# Mutating a minibinder against a bacterial heavy metal transporter

The target was a heavy metal transporter from bacteria, or possibly a single domain of one.

Target sequence: MESVTLRVPNISCGHCVKTIQRVVLDEVPGVATVSGDHETKTVTITFDAPATLDAIVATMTEWNYAPDR

Starting binder, an 80-residue minibinder: SMVVEAKAKEVQSLIQEIRRLKPGLDVEEAEKIRSIKDMTATAMEQVEASGLSEEEKERKERIAIAILDSLIKELKRILN

Predicted structure:
């Protein structure tokens, strides 16, 4: 189980965090949890195989929530 | 996706109503509406993407519907 915290500049409200949660959990197999804080514009994601950080970042980018590198 | 398109049109209709009835929105609410417009456009792009399998289309449609329903609920709260 890996964990990562990503800064996501496009988060502007709590609905953005809910959207990221739905998209990542539904589109990336192997993601276990997604939590976020719209005030700090961060999300924390826990995952195992087959999920990879690259797949998570790619999915978030498709939905206009590209994280900072 | 007729359902996603109908919900996206409802989002646009609600935004127009907010602009008509509430011309003095503060900066935070205006930014929320801009974010809602962007999320709606993205949801439409995802369901209209080419080259998707049927399973991918169904998944993206479910996600888009859930996103749009949440956005409609928020817009109605702003109108209250």
């Amino acid at each position: 189980m890996e964990s990562v915290t990503l800064r996501v500049p496009n988060i502007s409200c709590g609905h953005c965090v809910k959207t990221i949660q739905r998209v990542v959990l539904d589109e990336v197999p192997g993601v276990a949890t997604v939590s976020g804080d719209h005030e700090t514009k961060t999300v924390t994601i826990t995952f195992d195989a087959p999920a990879t950080l690259d797949a998570i970042v790619a999915t978030m980018t498709e939905w206009n929530y590209a994280p900072d590198r | 996706s007729m359902v996603v398109e109908a919900k996206a049109k409802e989002v646009q209709s609600l935004i127009q109503e907010i602009r008509r009835l509430k011309p003095g929105l503060d900066v935070e609410e205006a930014e929320k509406i801009r974010s809602i417009k962007d999320m709606t456009a993205t949801a439409m792009e995802q369901v209209e993407a080419s080259g998707l399998s049927e399973e991918e289309k169904e998944r993206k449609e479910r996600i888009a519907i859930a996103i749009l329903d949440s956005l409609i609920k928020e817009l109605k709260r702003i109108l209250n």

The site on the target combined a polar patch (Ser12, Cys13, His15, Cys16 and Thr19), a stretch including Val23, Trp63, Asn64 and Tyr65, and the charged residues Arg22, Asp26, Glu27 and Glu62. The binder faced it with helices 2 and 3.

All structures and outcomes described here were predicted by a model, and none was measured in an experiment. In each round, a script mutated the best design so far, called the reference, and the variant was compared with it.

## Round 1: Gln46 to Ser

Changing Gln46 to Ser, in the binder's helix 2, ranked far lower than the starting design. The glutamine had hydrogen-bonded to the backbone of the target's Glu62 and rested against Trp63. With serine, the model could not place the binder reliably, perhaps because so short a side chain left Trp63 uncovered.

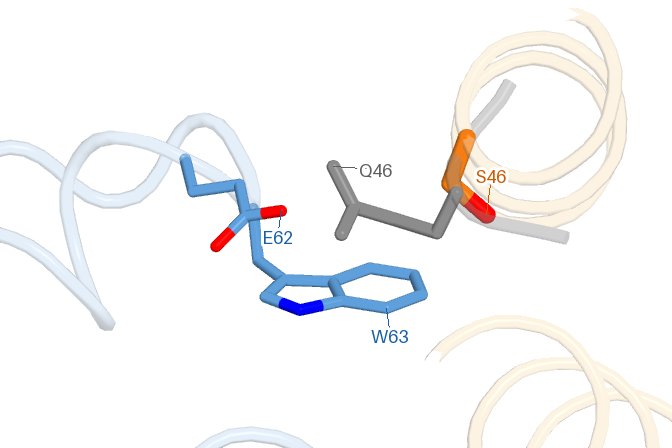
Gln46 to Ser near Glu62 and Trp63, with the old side chain in gray, the new one in orange and target residues in blue. These views use one predicted model apiece and draw its polar contacts as dashes; a bond that most other predictions lack is treated as absent in the text.

## Round 2: Arg59 to Leu and Ile63 to Thr

This helix 3 pair scored far below the reference. Arg59 had formed a salt bridge with the target's Glu27, while the binder's Ile63 lay against Arg22, Asp26, Glu27 and Trp63. The variant had no dependable binding mode, and either the lost charge or the smaller, more polar threonine could have been responsible.

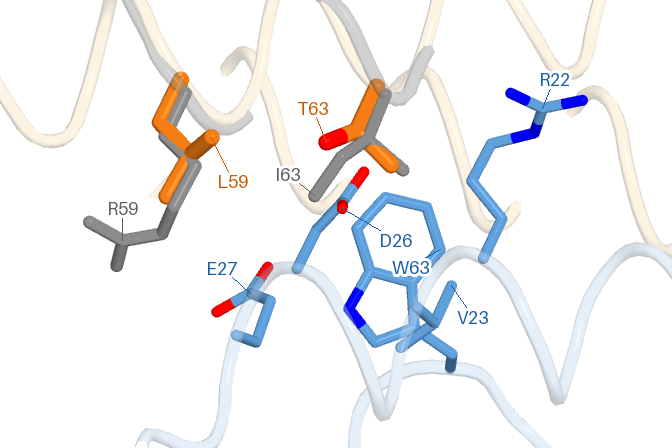
Arg59 to Leu and Ile63 to Thr, overlaid on the earlier pose near the target's Arg22, Asp26, Glu27 and Trp63.

## Round 3: Arg59 to His and Lys60 to Met

With His59 and Met60, the design ranked much lower. Lys60, next to Arg59 in helix 3, had paired with both Glu27 and Glu62 on the target. Methionine is neutral and histidine mostly so, which probably left these acids without partners, and the binder's placement became uncertain.

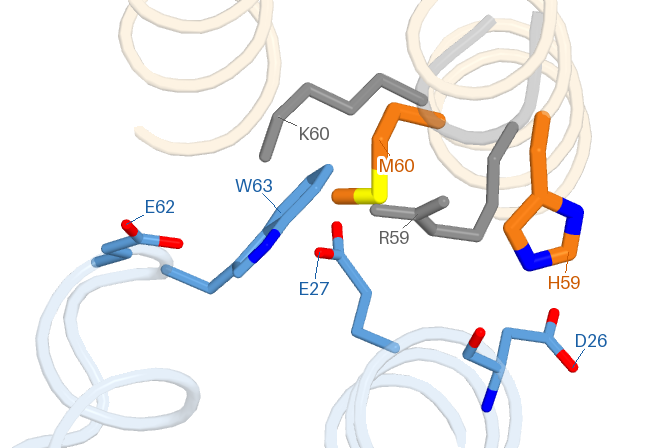
Arg59 to His and Lys60 to Met, overlaid on the earlier pose near the target's Glu27 and Glu62.

## Round 4: Val11 to Ile

Val11 to Ile ranked about level with the reference and was not kept. Neither side chain at this helix 1 position made lasting contact with the target, so the extra carbon apparently mattered little.

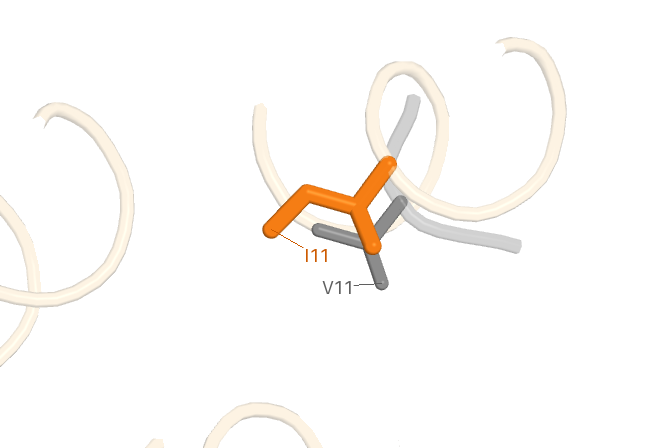
Val11 to Ile, with no target residue near enough to be shown.

## Round 5: Ser35 to Ile and Ile67 to Ala

Together, these mutations scored roughly the same as the reference, which stayed in place. In helix 2, position 35 traded a hydrogen bond with the target's Ser12 for contact with Asn10. In helix 3, Ile67 had leaned on Thr19 and Trp63, whereas alanine only grazed Thr19.

Elsewhere, the binder's Met39, Arg59 and Ile63 gained contacts with Asn10, Glu27 and Val23 respectively, while its Glu74 left His15. Gains and losses may have cancelled out.

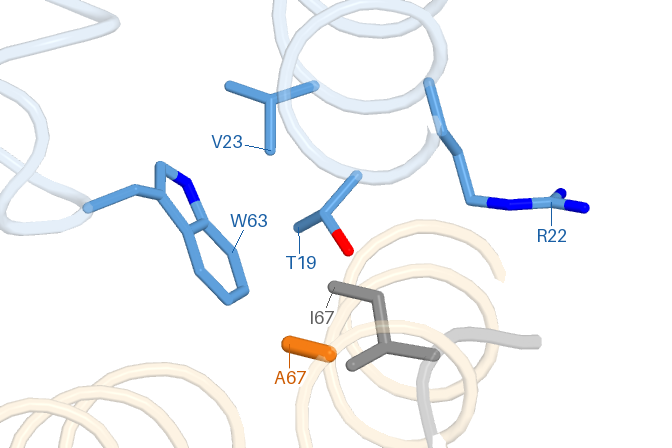
Ile67 to Ala beside the target's Thr19, Arg22, Val23 and Trp63.

## Round 6: Gln46 to Val and Ala49 to Arg

The variant with Val46 and Arg49 ranked far higher and became the reference. Valine gave up the backbone hydrogen bond to the target's Glu62 but kept contact with Trp63. In the loop after helix 2, where Ala49 had made no consistent contact, arginine formed a salt bridge with Glu62.

Both serine and valine lacked the glutamine's hydrogen bond, so covering Trp63 may have mattered more than that bond. The new salt bridge could also explain the gain, and the two effects were not separated.

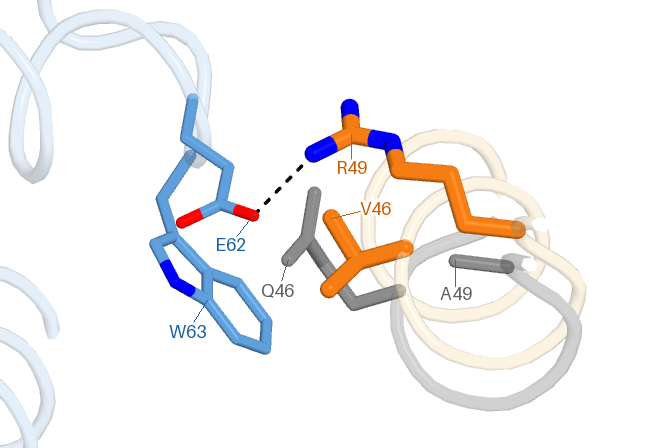
Gln46 to Val and Ala49 to Arg next to the target's Glu62 and Trp63.

## Round 7: Arg59 to Gln and Ala64 to Glu

Gln59 combined with Glu64 scored well below the new reference, by a large margin. The model found no convincing arrangement for the complex. Glutamine lacked the charge to pair with the target's Glu27, and glutamate added an acid near an acidic surface, where helix 3's Ala64 had only brushed Trp63. Either change could have hurt.

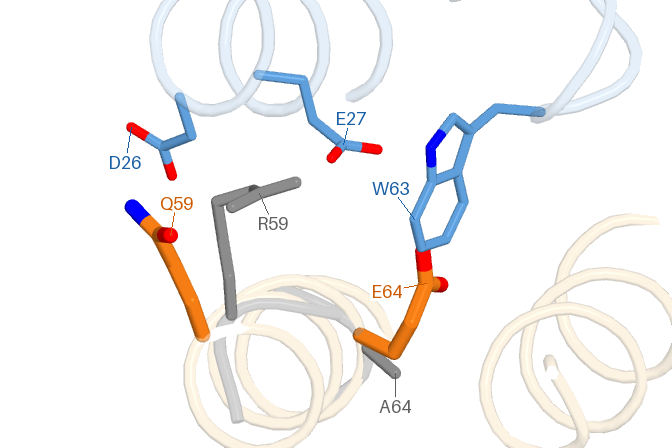
Arg59 to Gln and Ala64 to Glu, overlaid on the earlier pose near the target's Asp26, Glu27 and Trp63.

## Round 8: Lys60 to Asn

On its own, Lys60 to Asn ranked far lower. Asparagine is too short and lacks the charge to reproduce lysine's salt bridges with the target's Glu27 and Glu62, and the binder no longer docked reliably. As a single mutation, it gave direct evidence that the predicted interface depended on Lys60.

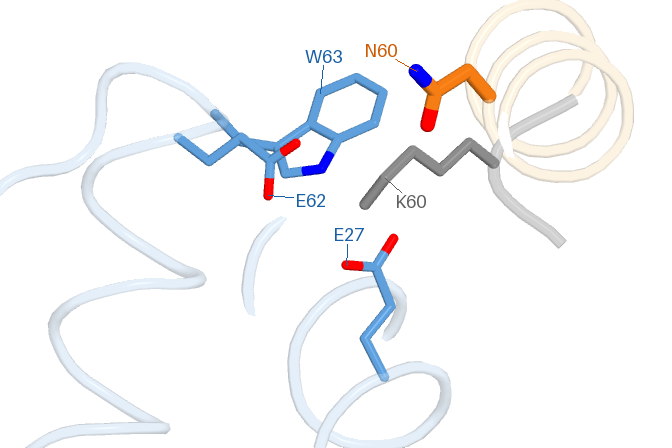
Lys60 to Asn near the target's Glu27, Glu62 and Trp63.

## Round 9: Glu31 to Val and Ser35 to Val

These helix 2 valines scored above the reference and were carried forward. Glu31 had only skimmed the target's Ser12, and Ser35 had by now only faint contact with Ser12, Cys16 and Tyr65. Val31 settled against Ser12, and Val35 against Cys13 and Cys16. Compact nonpolar groups plausibly suited the fairly hydrophobic cysteines, though neither valine was tested alone.

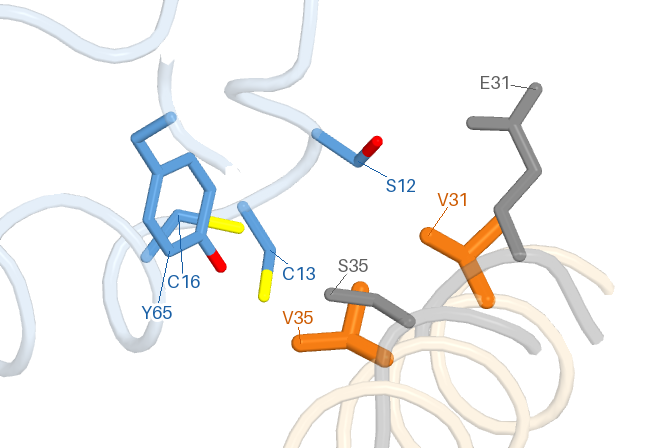
Glu31 to Val and Ser35 to Val beside the target's Ser12, Cys13, Cys16 and Tyr65.

## Round 10: Arg59 to Asn and Ala66 to Gly

Introducing Asn59 and Gly66 left the design ranked far lower. Arg59 had paired with the target's Glu27, and Ala66, also in helix 3, had sat against Arg22. Neither replacement stayed in contact with the target, and glycine may also have loosened the helix.

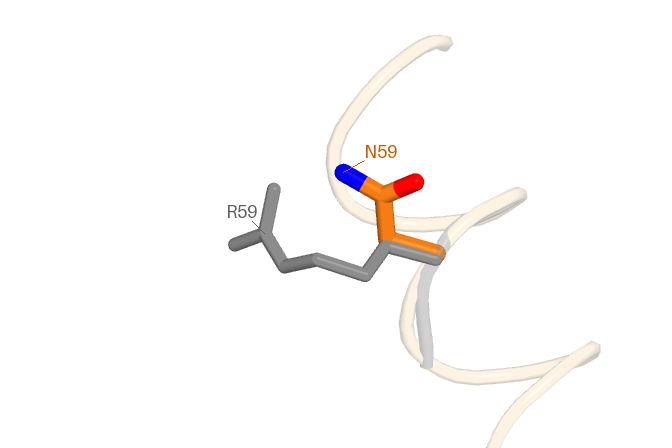
Arg59 to Asn, with the old binder overlaid on the new pose and no target residue near enough to be shown.

## Round 11: Ala66 to Arg

Ala66 to Arg scored below the reference. The arginine kept contact with the target's Arg22 and added a salt bridge to Asp26, but it also brought its positive charge close to that of Arg22. The repulsion probably outweighed the new pairing.

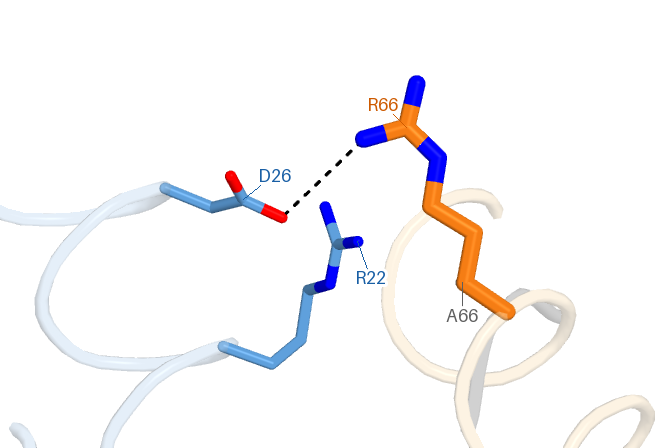
Ala66 to Arg near the target's Arg22 and Asp26.

## Round 12: Lys60 to Met and Ile67 to Gln

The design carrying Met60 and Gln67 ranked much lower. It removed the charge that had engaged the target's Glu27 and Glu62 and put a polar amide where Ile67 had touched Trp63. No reliable complex emerged, but round 8 suggested that losing the lysine could be enough to explain this.

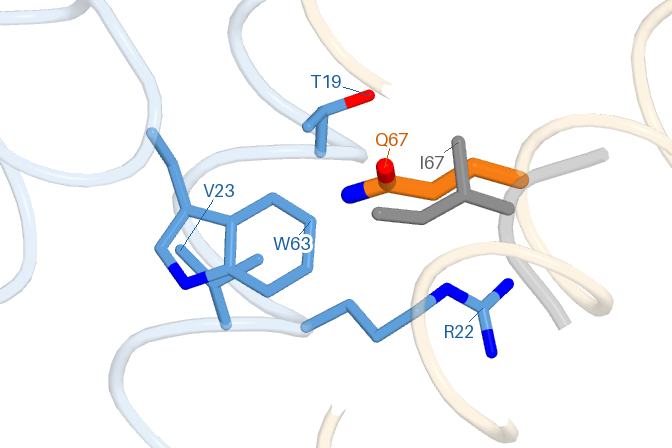
Ile67 to Gln, overlaid on the earlier pose near the target's Thr19, Arg22, Val23 and Trp63.

## Round 13: Met39 to Val and Lys60 to His

This combination scored far below the reference. Met39, in helix 2, had rested on the target's Thr19, and histidine was an unlikely stand-in for lysine between Glu27 and Glu62. The docking became uncertain, and with Lys60 gone, little could be concluded about Val39.

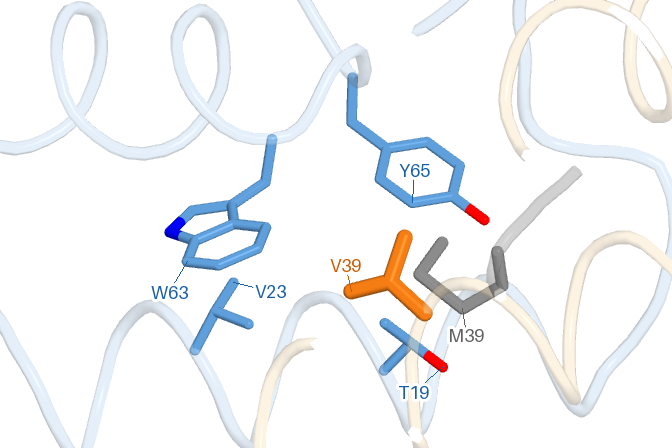
Met39 to Val near the target's Thr19, Val23, Trp63 and Tyr65.

## Round 14: Arg49 to Lys and Arg59 to His

Swapping these arginines for Lys49 and His59 ranked far lower. They had formed salt bridges with the target's Glu62 and Glu27 respectively, and the model could not settle on a position for the variant. Lysine preserved the charge, making His59 the likelier cause, although the pairing left that open.

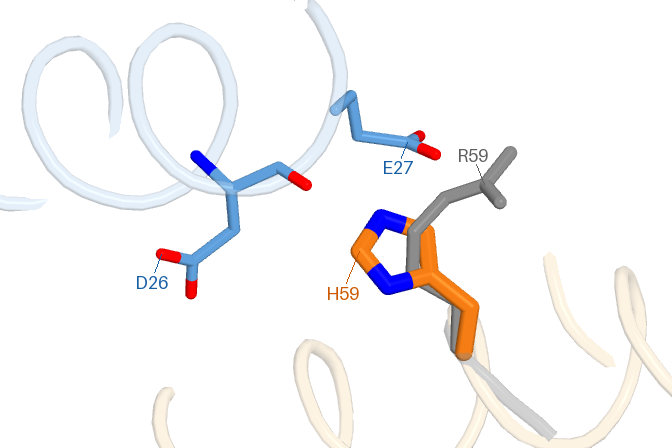
Arg59 to His, overlaid on the earlier pose near the target's Asp26 and Glu27.

## Round 15: Met39 to Glu

Met39 to Glu ranked higher and became the reference. Methionine had offered only nonpolar contact with the target's Thr19. Glutamate lay against Thr19 and Tyr65 and formed hydrogen bonds with both, as well as with His15. Satisfying these polar groups likely accounted for the gain, even though the binder's Glu74 lost touch with His15.

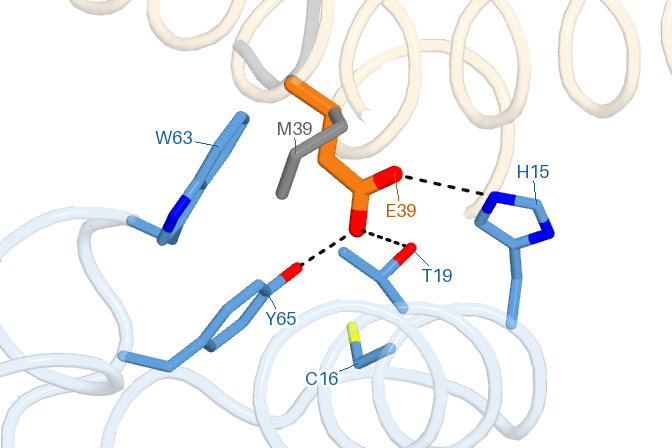
Met39 to Glu among the target's His15, Thr19 and Tyr65.

## Round 16: Val35 to Gln and Ala43 to Pro

With Gln35 and Pro43, the design scored far below the reference and could not be placed with confidence. Val35 had fitted against the target's Cys13 and Cys16, while Ala43 had only lightly touched Trp63. Proline may have distorted helix 2, or the longer, polar glutamine may have suited the cysteines poorly.

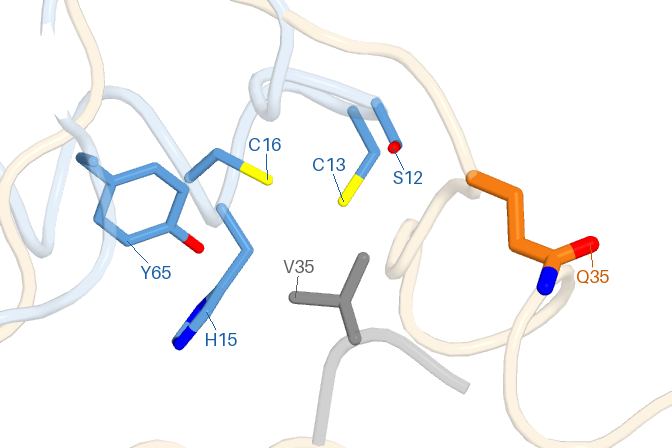
Val35 to Gln, overlaid on the earlier pose near the target's Ser12, Cys13 and Cys16.

## The final design

The best design came from round 15 and carried Glu31 to Val, Ser35 to Val, Met39 to Glu, Gln46 to Val and Ala49 to Arg. It ranked far higher than the start, and its interface was predicted with confidence.

Final sequence: SMVVEAKAKEVQSLIQEIRRLKPGLDVEEAVKIRVIKDETATAMEVVERSGLSEEEKERKERIAIAILDSLIKELKRILN

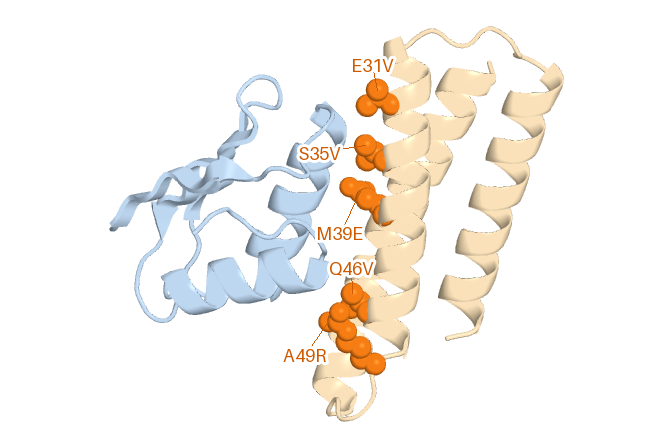
The whole final complex, with the target in pale blue, the binder in pale orange and side chains that differ from the start as orange spheres.

## What this target wants from a binder

The predictions favored long, positively charged side chains at binder positions 49, 59 and 60, facing the target's Glu27 and Glu62. The case was clearest for Lys60. Every variant lacking Arg59 also ranked far lower, but each carried a second mutation.

Around the target's Trp63, the favored design placed Thr42, Val46, Ile63 and Ile67, a mostly nonpolar cover. It also set compact valines at 31 and 35 against Ser12 and the cysteines, and Leu71 against His15. Position 39 did best with glutamate, which could accept hydrogen bonds from His15, Thr19 and Tyr65, and position 66 with a small, neutral alanine beside Arg22.

The predictions argued against removing the positive charges at 59 and 60, shrinking position 46 to serine, or placing arginine at 66. Proline or glycine within the interface helices also looked risky, though neither was tested alone.